A minibinder for the helical surface of PRE4

The surface this binder covers on PRE4, a transcription factor from Arabidopsis thaliana, is long, mostly helical and rich in leucine and isoleucine, with polar and charged groups scattered between them. A 66-residue minibinder lays three helices against it. All structures and binding effects described here are predictions, and none has been measured.

Target sequence: MSSRKSRSRQTGASMITDEQINDLVLQLHRLLPELANNRRSGKVSASRVLQETCSYIRNLSKEVDDLSERLSQLLESTDSAQAALIRSLLMQ

Starting binder: EPARTVEDWRRKMQGKADRVLSKVSDPETRARIRARYEKRVRPKERPVAVLERSGSPPARAALAAA

The two are predicted to dock like this:
Amino acid sequence: MSSRKSRSRQTGASMITDEQINDLVLQLHRLLPELANNRRSGKVSASRVLQETCSYIRNLSKEVDDLSERLSQLLESTDSAQAALIRSLLMQ
Amino acid sequence: EPARTVEDWRRKMQGKADRVLSKVSDPETRARIRARYEKRVRPKERPVAVLERSGSPPARAALAAA
């Protein structure tokens, strides 16, 4: 653990070592719910981890867009019932 | 608008929040809306940073798709 390669930055843009791949996989595994839940039974390739990371992060963008759409619809209303709905959404 | 860095991605997410916040002047309501966006964005910041640090073609593609 204490002896780590000093080559920490990619200068060739797309070249990574096996050690960097393993480190990336471990970090993403801890951070991604999908990897923590259903990929433990077998080996998880770096390519698979990156693919699932992409899906997870793209899903975040969709969740943000859904929030924006819901808030925009509620904010267009001047009805006090709509104001209550906005408060309810914000409590979530 | 593909993200190439953590900063690009964070700015893209902030832009989405700002478009809604521009319609709201009440400070308390703005703070609650910002909290909802942050709750959705914050868990992804570290995975995005790991993708940028990797710099590999698959990692760049994943970041751009975020």

Each mutant is built on the current lead, the best design so far. Swaps are always in the binder, and the residues they touch belong to the target.

We begin with Tyr37Phe, Val41Phe and Pro58Glu. In helix 2, Tyr37 lies against target Val64, Leu67, Ser68 and Leu71 and hydrogen-bonds to Ser68, while Val41 grazes Leu60 and Val64. Pro58, in helix 3, rests on Leu50. Does this mutant improve predicted binding? No, it is a large regression. No reliable bound structure emerges, so contacts cannot tell us why.

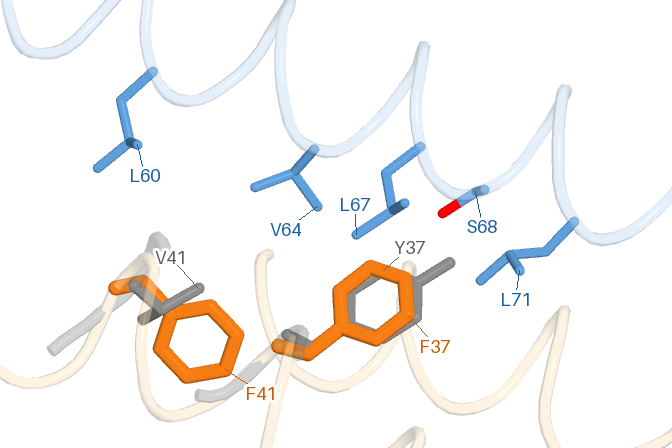
Tyr37Phe and Val41Phe near target Leu60, Val64 and Ser68, with old side chains gray, new ones orange and target residues blue. In every panel, a dashed line is a polar contact in that particular model; the text follows the consensus of the predictions, so the two can differ.

Now take Pro47Ile, Ala62Leu and Ala65Leu. Pro47, in helix 2, touches target Leu31; in helix 3, Ala62 meets Cys54, and Ala65 skims Cys54 and Arg58. Is predicted binding gained or reduced? Gained, and this becomes the current lead. Ile47 adds target Tyr56, Leu62 adds Thr53, and Leu65 makes only slight contact. Larger nonpolar side chains may cover this surface better, and removing proline may steady the helix, but no single swap can take the credit.

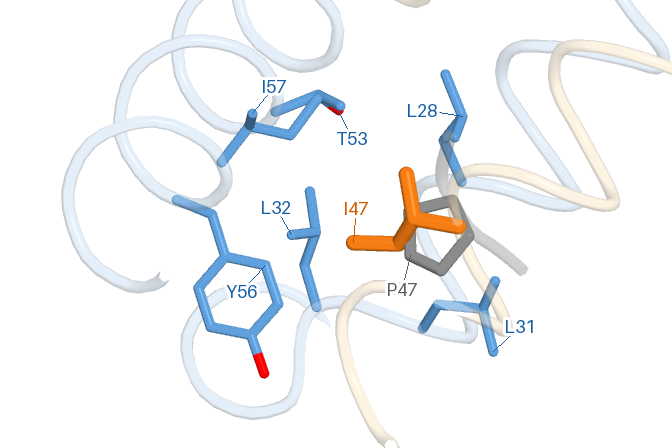
Pro47Ile beside target Leu31, Tyr56 and Ile57.

Consider Tyr37Phe, Ser54Asp and Pro58Glu. Tyr37 bonds to target Ser68, Ser54 in helix 2 brushes Gln20 and Leu24, and Pro58 now sits on Ile21. If built, would this mutant outbind the current lead? Probably not; it is predicted to fall far short. Phe37 contacts target Leu60 and Val64, Asp54 meets Leu24, and Glu58 meets Leu50, while packing on Leu71 and Leu75 is lost. Placing negative charges against leucines is a plausible cost.

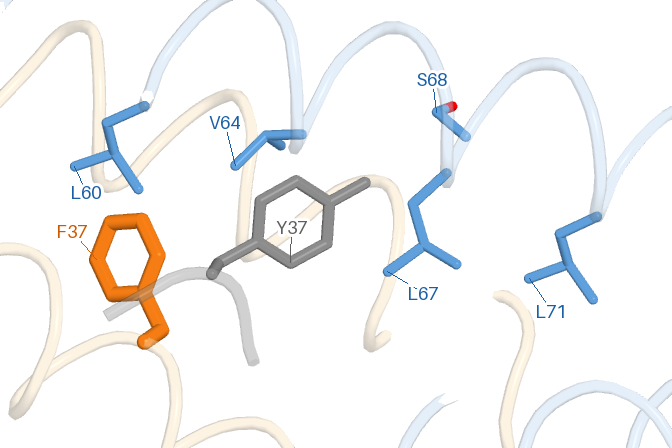
Tyr37Phe among target Leu60, Val64, Ser68 and Leu71.

Next come Pro43Val, Lys44Val, Ile47Trp and Arg53Leu, all in helix 2. Pro43 just reaches target Tyr56, Lys44 leans on Leu60, Ile47 covers Leu31 and Tyr56, and Arg53 hydrogen-bonds to Gln27. Is this an improvement in computed binding? No, a severe regression. The binder cannot be placed with confidence. Tryptophan may be too bulky, and valine suits helices poorly, but these are guesses.

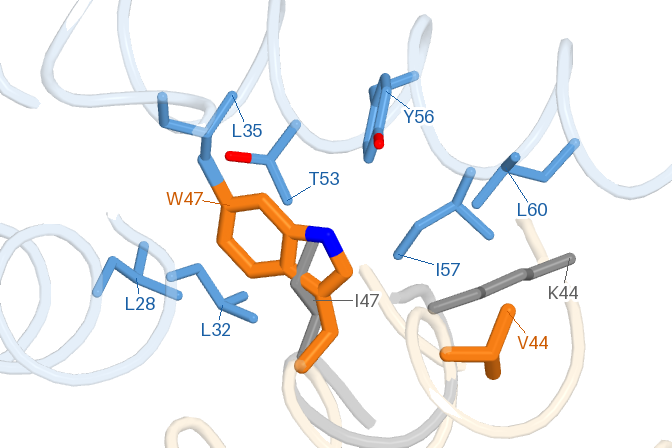
Ile47Trp and Lys44Val near target Leu28, Tyr56, Ile57 and Leu60.

Try Arg32Glu, Lys44Leu, Ser54Asn and Leu62Ala. Arg32, in helix 2, rests on target Leu90, Lys44 on Leu60, and Leu62 on Thr53 and Cys54; Ser54 grazes Gln20 and Leu24. Does modelled binding rise or fall? It rises, and all four swaps carry forward. Leu44 spans target Ile57 and Leu60, and Asn54 hydrogen-bonds with Gln20 while touching Leu24. Glu32 and Ala62 make little contact. Leucine on a greasy patch and the added hydrogen bonds are likely contributors, though neither is tested alone.

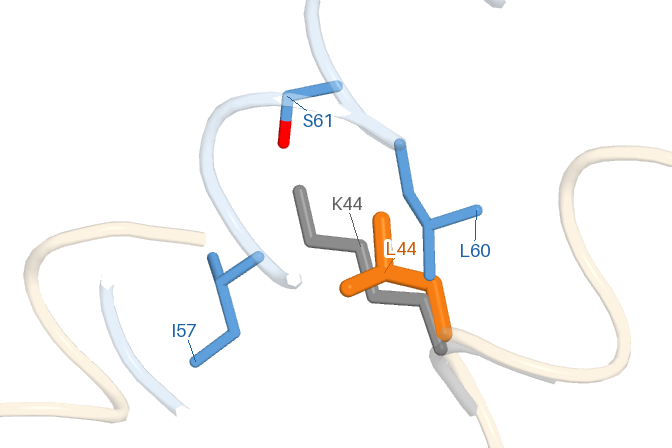
Lys44Leu beside target Ile57, Leu60 and Ser61.

Turn to Val24Ala, Arg36Ala and Tyr37Phe. Val24, in a loop, touches target Leu75; Arg36, in helix 2, bonds to the Leu89 backbone; and Tyr37 bonds to Ser68. Would this mutant beat the current lead? Probably not; they are predicted to be about even, and the lead stays. Ala24 keeps target Leu75, Ala36 meets Leu90, and Phe37 covers Val64, Leu67, Ser68 and Leu71. Nonpolar packing may make up for the lost hydrogen bonds.

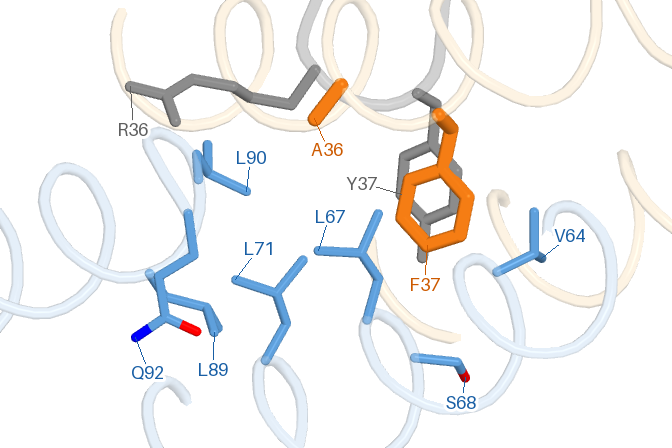
Tyr37Phe and Arg36Ala near target Val64, Ser68, Leu89 and Leu90.

Here are Thr29Leu, Lys39Arg and Arg42Gly, in helix 2. Thr29 touches target Ile86, and the other two have no lasting contact. Does predicted binding improve? No, it regresses. Leu29 spreads over target Ala83, Ile86 and Arg87, while Arg39 and Gly42 stay off the interface. However, binder Ile33 loses target Leu71, and binder Pro43 and Leu44 lose Leu60. Those losses might outweigh the local gain.

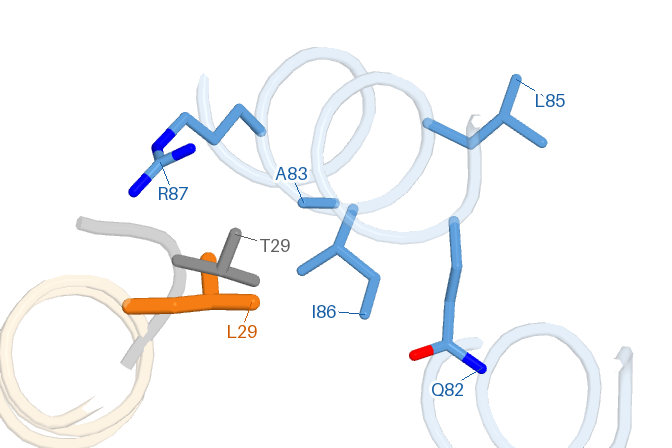
Thr29Leu beside target Ala83, Ile86 and Arg87.

Suppose we make Lys16Asn, Lys23Tyr, Leu44Asn and Ala66Ile. In helix 1, Lys16 forms a salt bridge with target Asp65, and Lys23 lies on Leu75. Leu44 covers Ile57 and Leu60, and the terminal Ala66 skims Ile57 and Ser61. Is binding gained or reduced? Greatly reduced, in the prediction, with no trustworthy structure to inspect. Removing a charge pair and putting a polar amide on a greasy patch could both hurt.

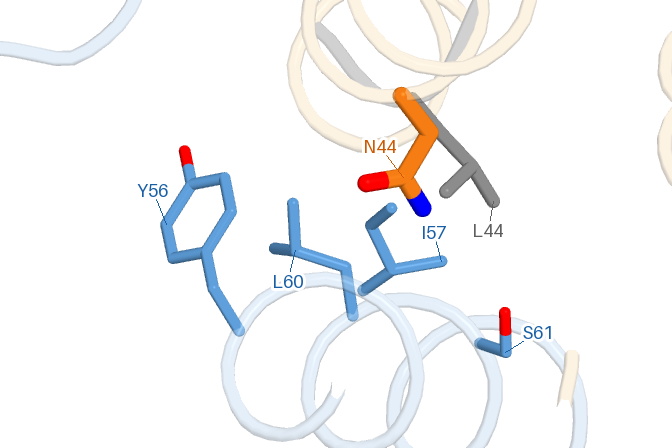
Leu44Asn near target Tyr56, Ile57 and Leu60.

Now combine Glu1Asn, Thr29Leu and Arg36Ala. Glu1, at the binder's tip, has no steady partner; Thr29 meets target Ile86, and Arg36 holds Leu89. Would this bind better than the current lead? Probably not; computed binding is about level, and the swaps are not kept. Asn1 remains free, Leu29 covers the same patch as before, and Ala36 touches target Leu90. Binder Glu32 gains a salt bridge to target Arg87, perhaps offset by binder Ile33 leaving Leu71 and Arg40 leaving Glu63.

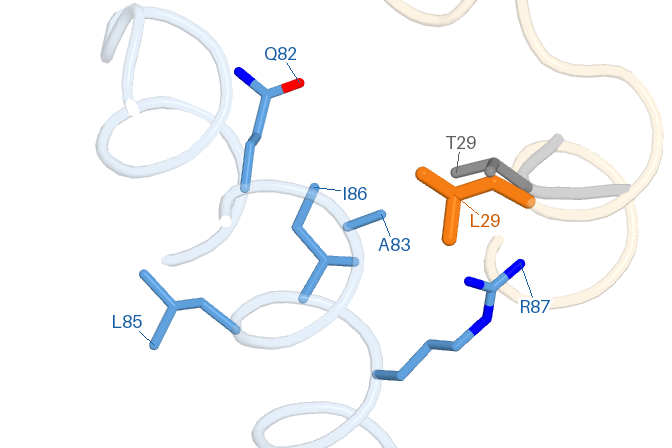
Thr29Leu with the target stretch from Gln82 to Arg87.

Take Thr29Leu and Arg36Ala with Lys39Arg. Again Thr29 starts on target Ile86 and Arg36 on Leu89, with Lys39 unengaged. Is this a predicted improvement? No, a step back. Leu29 and Ala36 repeat their contacts, Arg39 grazes target Leu90, and binder Lys23 loses Leu75. Comparison with the previous mutant casts suspicion on Arg39, though position 1 also differs and so faint a contact explains little.

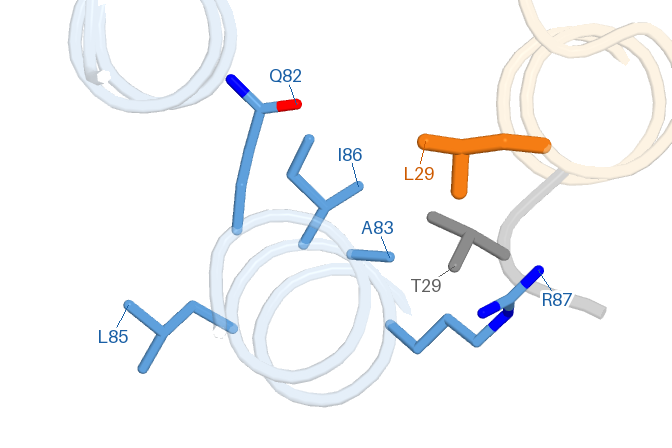
Thr29Leu near target Ala83, Leu85, Ile86 and Arg87.

Look at Arg36Tyr, Tyr37Trp and Asn54His. The old residues hydrogen-bond to target Leu89, Ser68 and Gln20, respectively. Is computed binding strengthened or weakened? Weakened, by a wide margin. Tyr36 bonds to the target's Gln92 backbone, Trp37 keeps its packing without the Ser68 bond, and His54 trades Gln20 for Thr17. Contacts elsewhere with target Leu71, Leu75 and Ile86 go, suggesting that the larger rings disturb the overall fit.

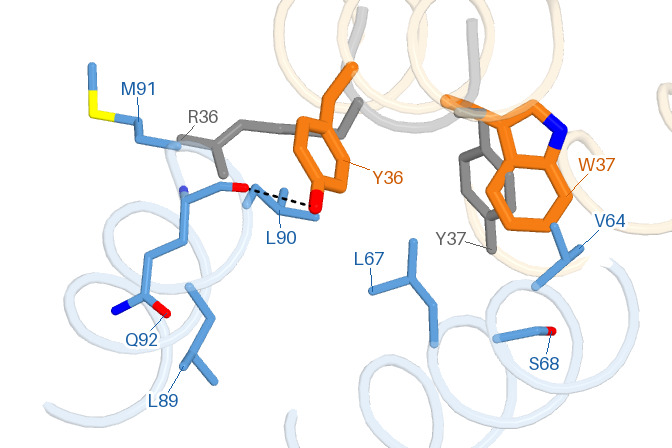
Arg36Tyr and Tyr37Trp near target Leu67, Ser68, Leu90 and Gln92, with the old binder laid onto the new pose.

Consider Thr29Leu and Arg36Ala with Arg42Gly. Thr29 rests on target Ile86, Arg36 bonds to Leu89, and Arg42 has no regular partner. Would this mutant beat the current lead? Most likely, yes, says the prediction, and it takes over. Leu29 covers target Ala83, Ile86 and Arg87, Ala36 makes only glancing contact, and Gly42 makes no steady one. In helix 1, Trp9 gains target Ile57, and Met13 and Lys16 gain Val64. Each swap has also appeared without a gain, so the benefit seems to lie in the combination; perhaps glycine lets helix 2 settle differently once Arg36 is trimmed.

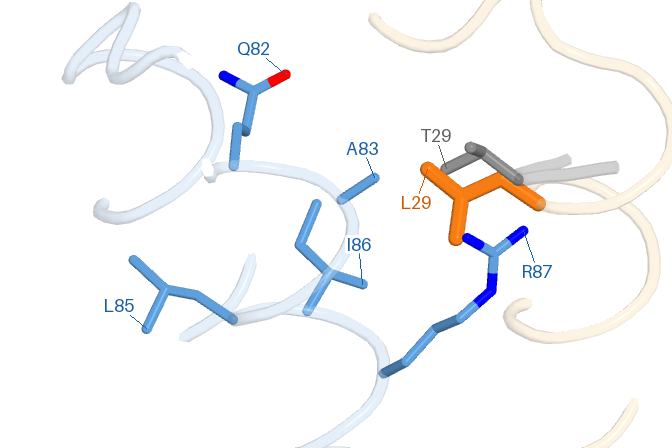
Thr29Leu alongside target Gln82, Ala83, Ile86 and Arg87.

Next are Glu32Arg, Tyr37Phe and Leu65Ala. Glu32 now forms a salt bridge with target Arg87, Tyr37 bonds to Ser68, and the backbone of Leu65 bonds to Arg58. Does modelled binding improve? No, it declines. Ala65 keeps the backbone bond and Phe37 keeps its packing, but Arg32 puts a positive charge close to target Arg87. Repulsion is a likely cause, although the missing hydroxyl and the smaller residue at 65 may contribute.

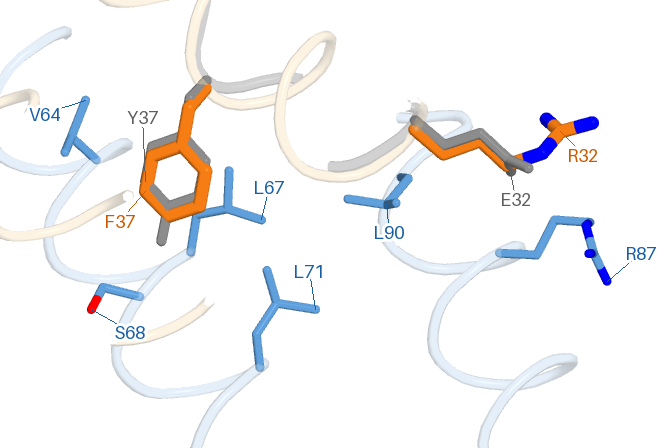
Tyr37Phe and Glu32Arg near target Ser68, Leu71 and Arg87.

Try Lys39Arg, Ile47Phe and Ala62Leu. Lys39 is unengaged, Ile47 lies on target Leu31, Tyr56 and Ile57, and Ala62 brushes Leu50 and Cys54. Is predicted binding gained or reduced? Neither; it is about unchanged, and the current lead stays. Phe47 adds target Leu28, Leu32 and Thr53, Leu62 covers Thr53 and Cys54, and Arg39 skims Leu90. Helix 1 loses contacts with target Ile57 and Val64, so gains in one place may be paid for in another.

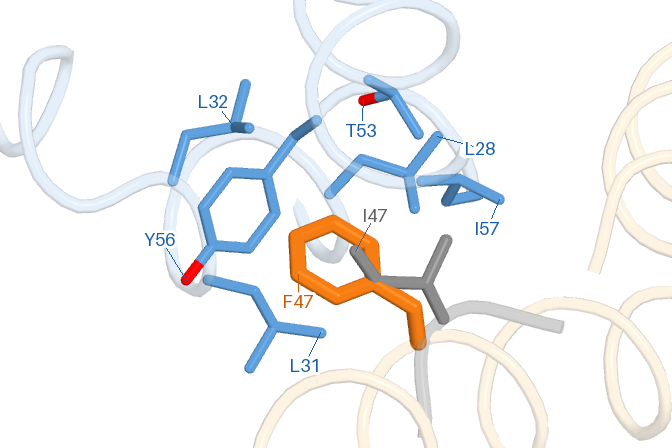
Ile47Phe among target Leu28, Leu31, Tyr56 and Ile57.

Now take Met13Pro, Glu32Val and Glu52Ala. Met13, in helix 1, touches target Val64, Glu32 pairs with Arg87, and Glu52, in helix 2, is off the interface. If built, would this outbind the current lead? Probably not; it is expected to trail far behind. The binder shifts: Val32 lands on target Leu67, Leu71 and Leu74, Pro13 and Ala52 have no steady contact, and Lys16 loses its bridge to Asp65. Proline may distort helix 1 just as valine removes a charge that helps position the binder.

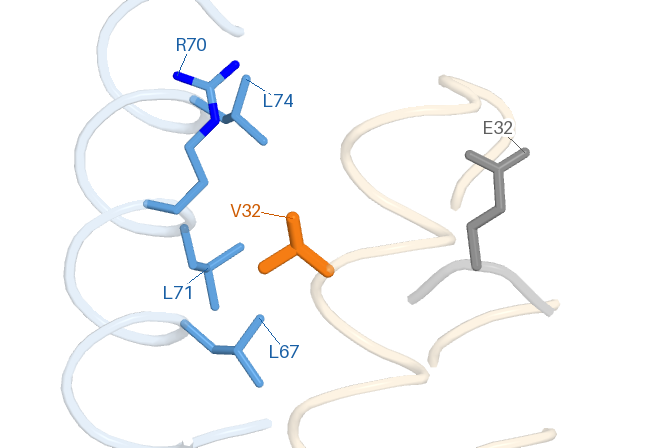
Glu32Val near target Leu67, Leu71 and Leu74, with the old binder laid onto the new pose.

Turn to Glu28Val, Leu29Gln, Asn54Val and Ser56Leu. Glu28, in helix 2, grazes target Arg87, Leu29 covers the Ile86 patch, Asn54 bonds to Gln20, and Ser56, in a loop, skims Gln20, Ile21 and Leu24. Does predicted binding improve? No, it drops sharply. Val28 and Gln29 hardly engage, Val54 touches target Ile16 and Gln20 without hydrogen bonds, and Leu56 reaches Ala13, Ile16, Ala46 and Val49. That new packing apparently cannot replace what Leu29 and Asn54 supply.

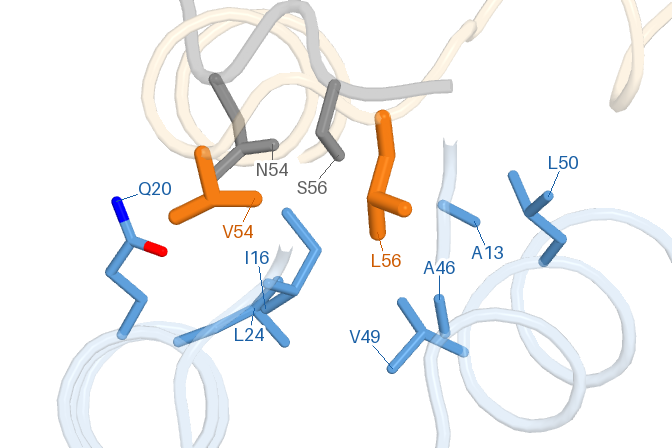
Ser56Leu and Asn54Val near target Ile16, Gln20, Ala46 and Val49.

The best design overall is the lead formed by adding Thr29Leu, Arg36Ala and Arg42Gly. It also carries Arg32Glu, Lys44Leu, Pro47Ile, Ser54Asn and Ala65Leu, and its predicted binding is far better than the starting binder's.

Final binder: EPARTVEDWRRKMQGKADRVLSKVSDPELRAEIRAAYEKRVGPLERIVAVLERNGSPPARAALALA

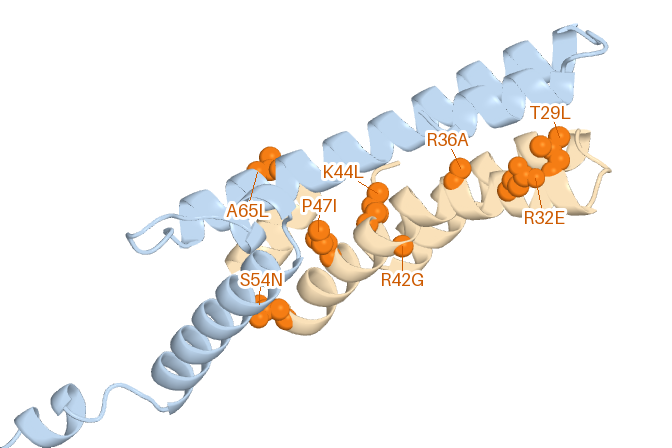
The whole final complex, with the target pale blue, the binder pale orange and side chains that differ from the start as orange spheres.

So what does PRE4 want from a binder? The predictions favor nonpolar side chains along the whole interface: binder Leu29 and Ile33 on target Ile86, Leu44 on Leu60, and Ile47 among Leu31, Tyr56 and Ile57. Binder Trp9, Met13, Val20 and Val24 extend this cover from target Ile57 to Leu75, while binder Val50, Leu51, Pro58 and Ala59 line the stretch from Ile21 to Leu28. Position 37 seems suited to tyrosine, whose ring meets target Val64, Leu67 and Leu71 while its hydroxyl reaches Ser68; phenylalanine holds level in only one combination.

The predictions also favor matched polar partners: a positive residue at binder position 16 for target Asp65, a negative one at 32 for Arg87, and asparagine at 54 for Gln20. Small residues at 36 and 42 do well together with Leu29. Since the swaps come in groups, the cautions are inferences, but the predictions lean against proline within helix 1, a positive charge facing target Arg87, acidic residues at 54 and 58, polar amides at 29 and 44, and added bulk that wins contacts locally while loosening them elsewhere.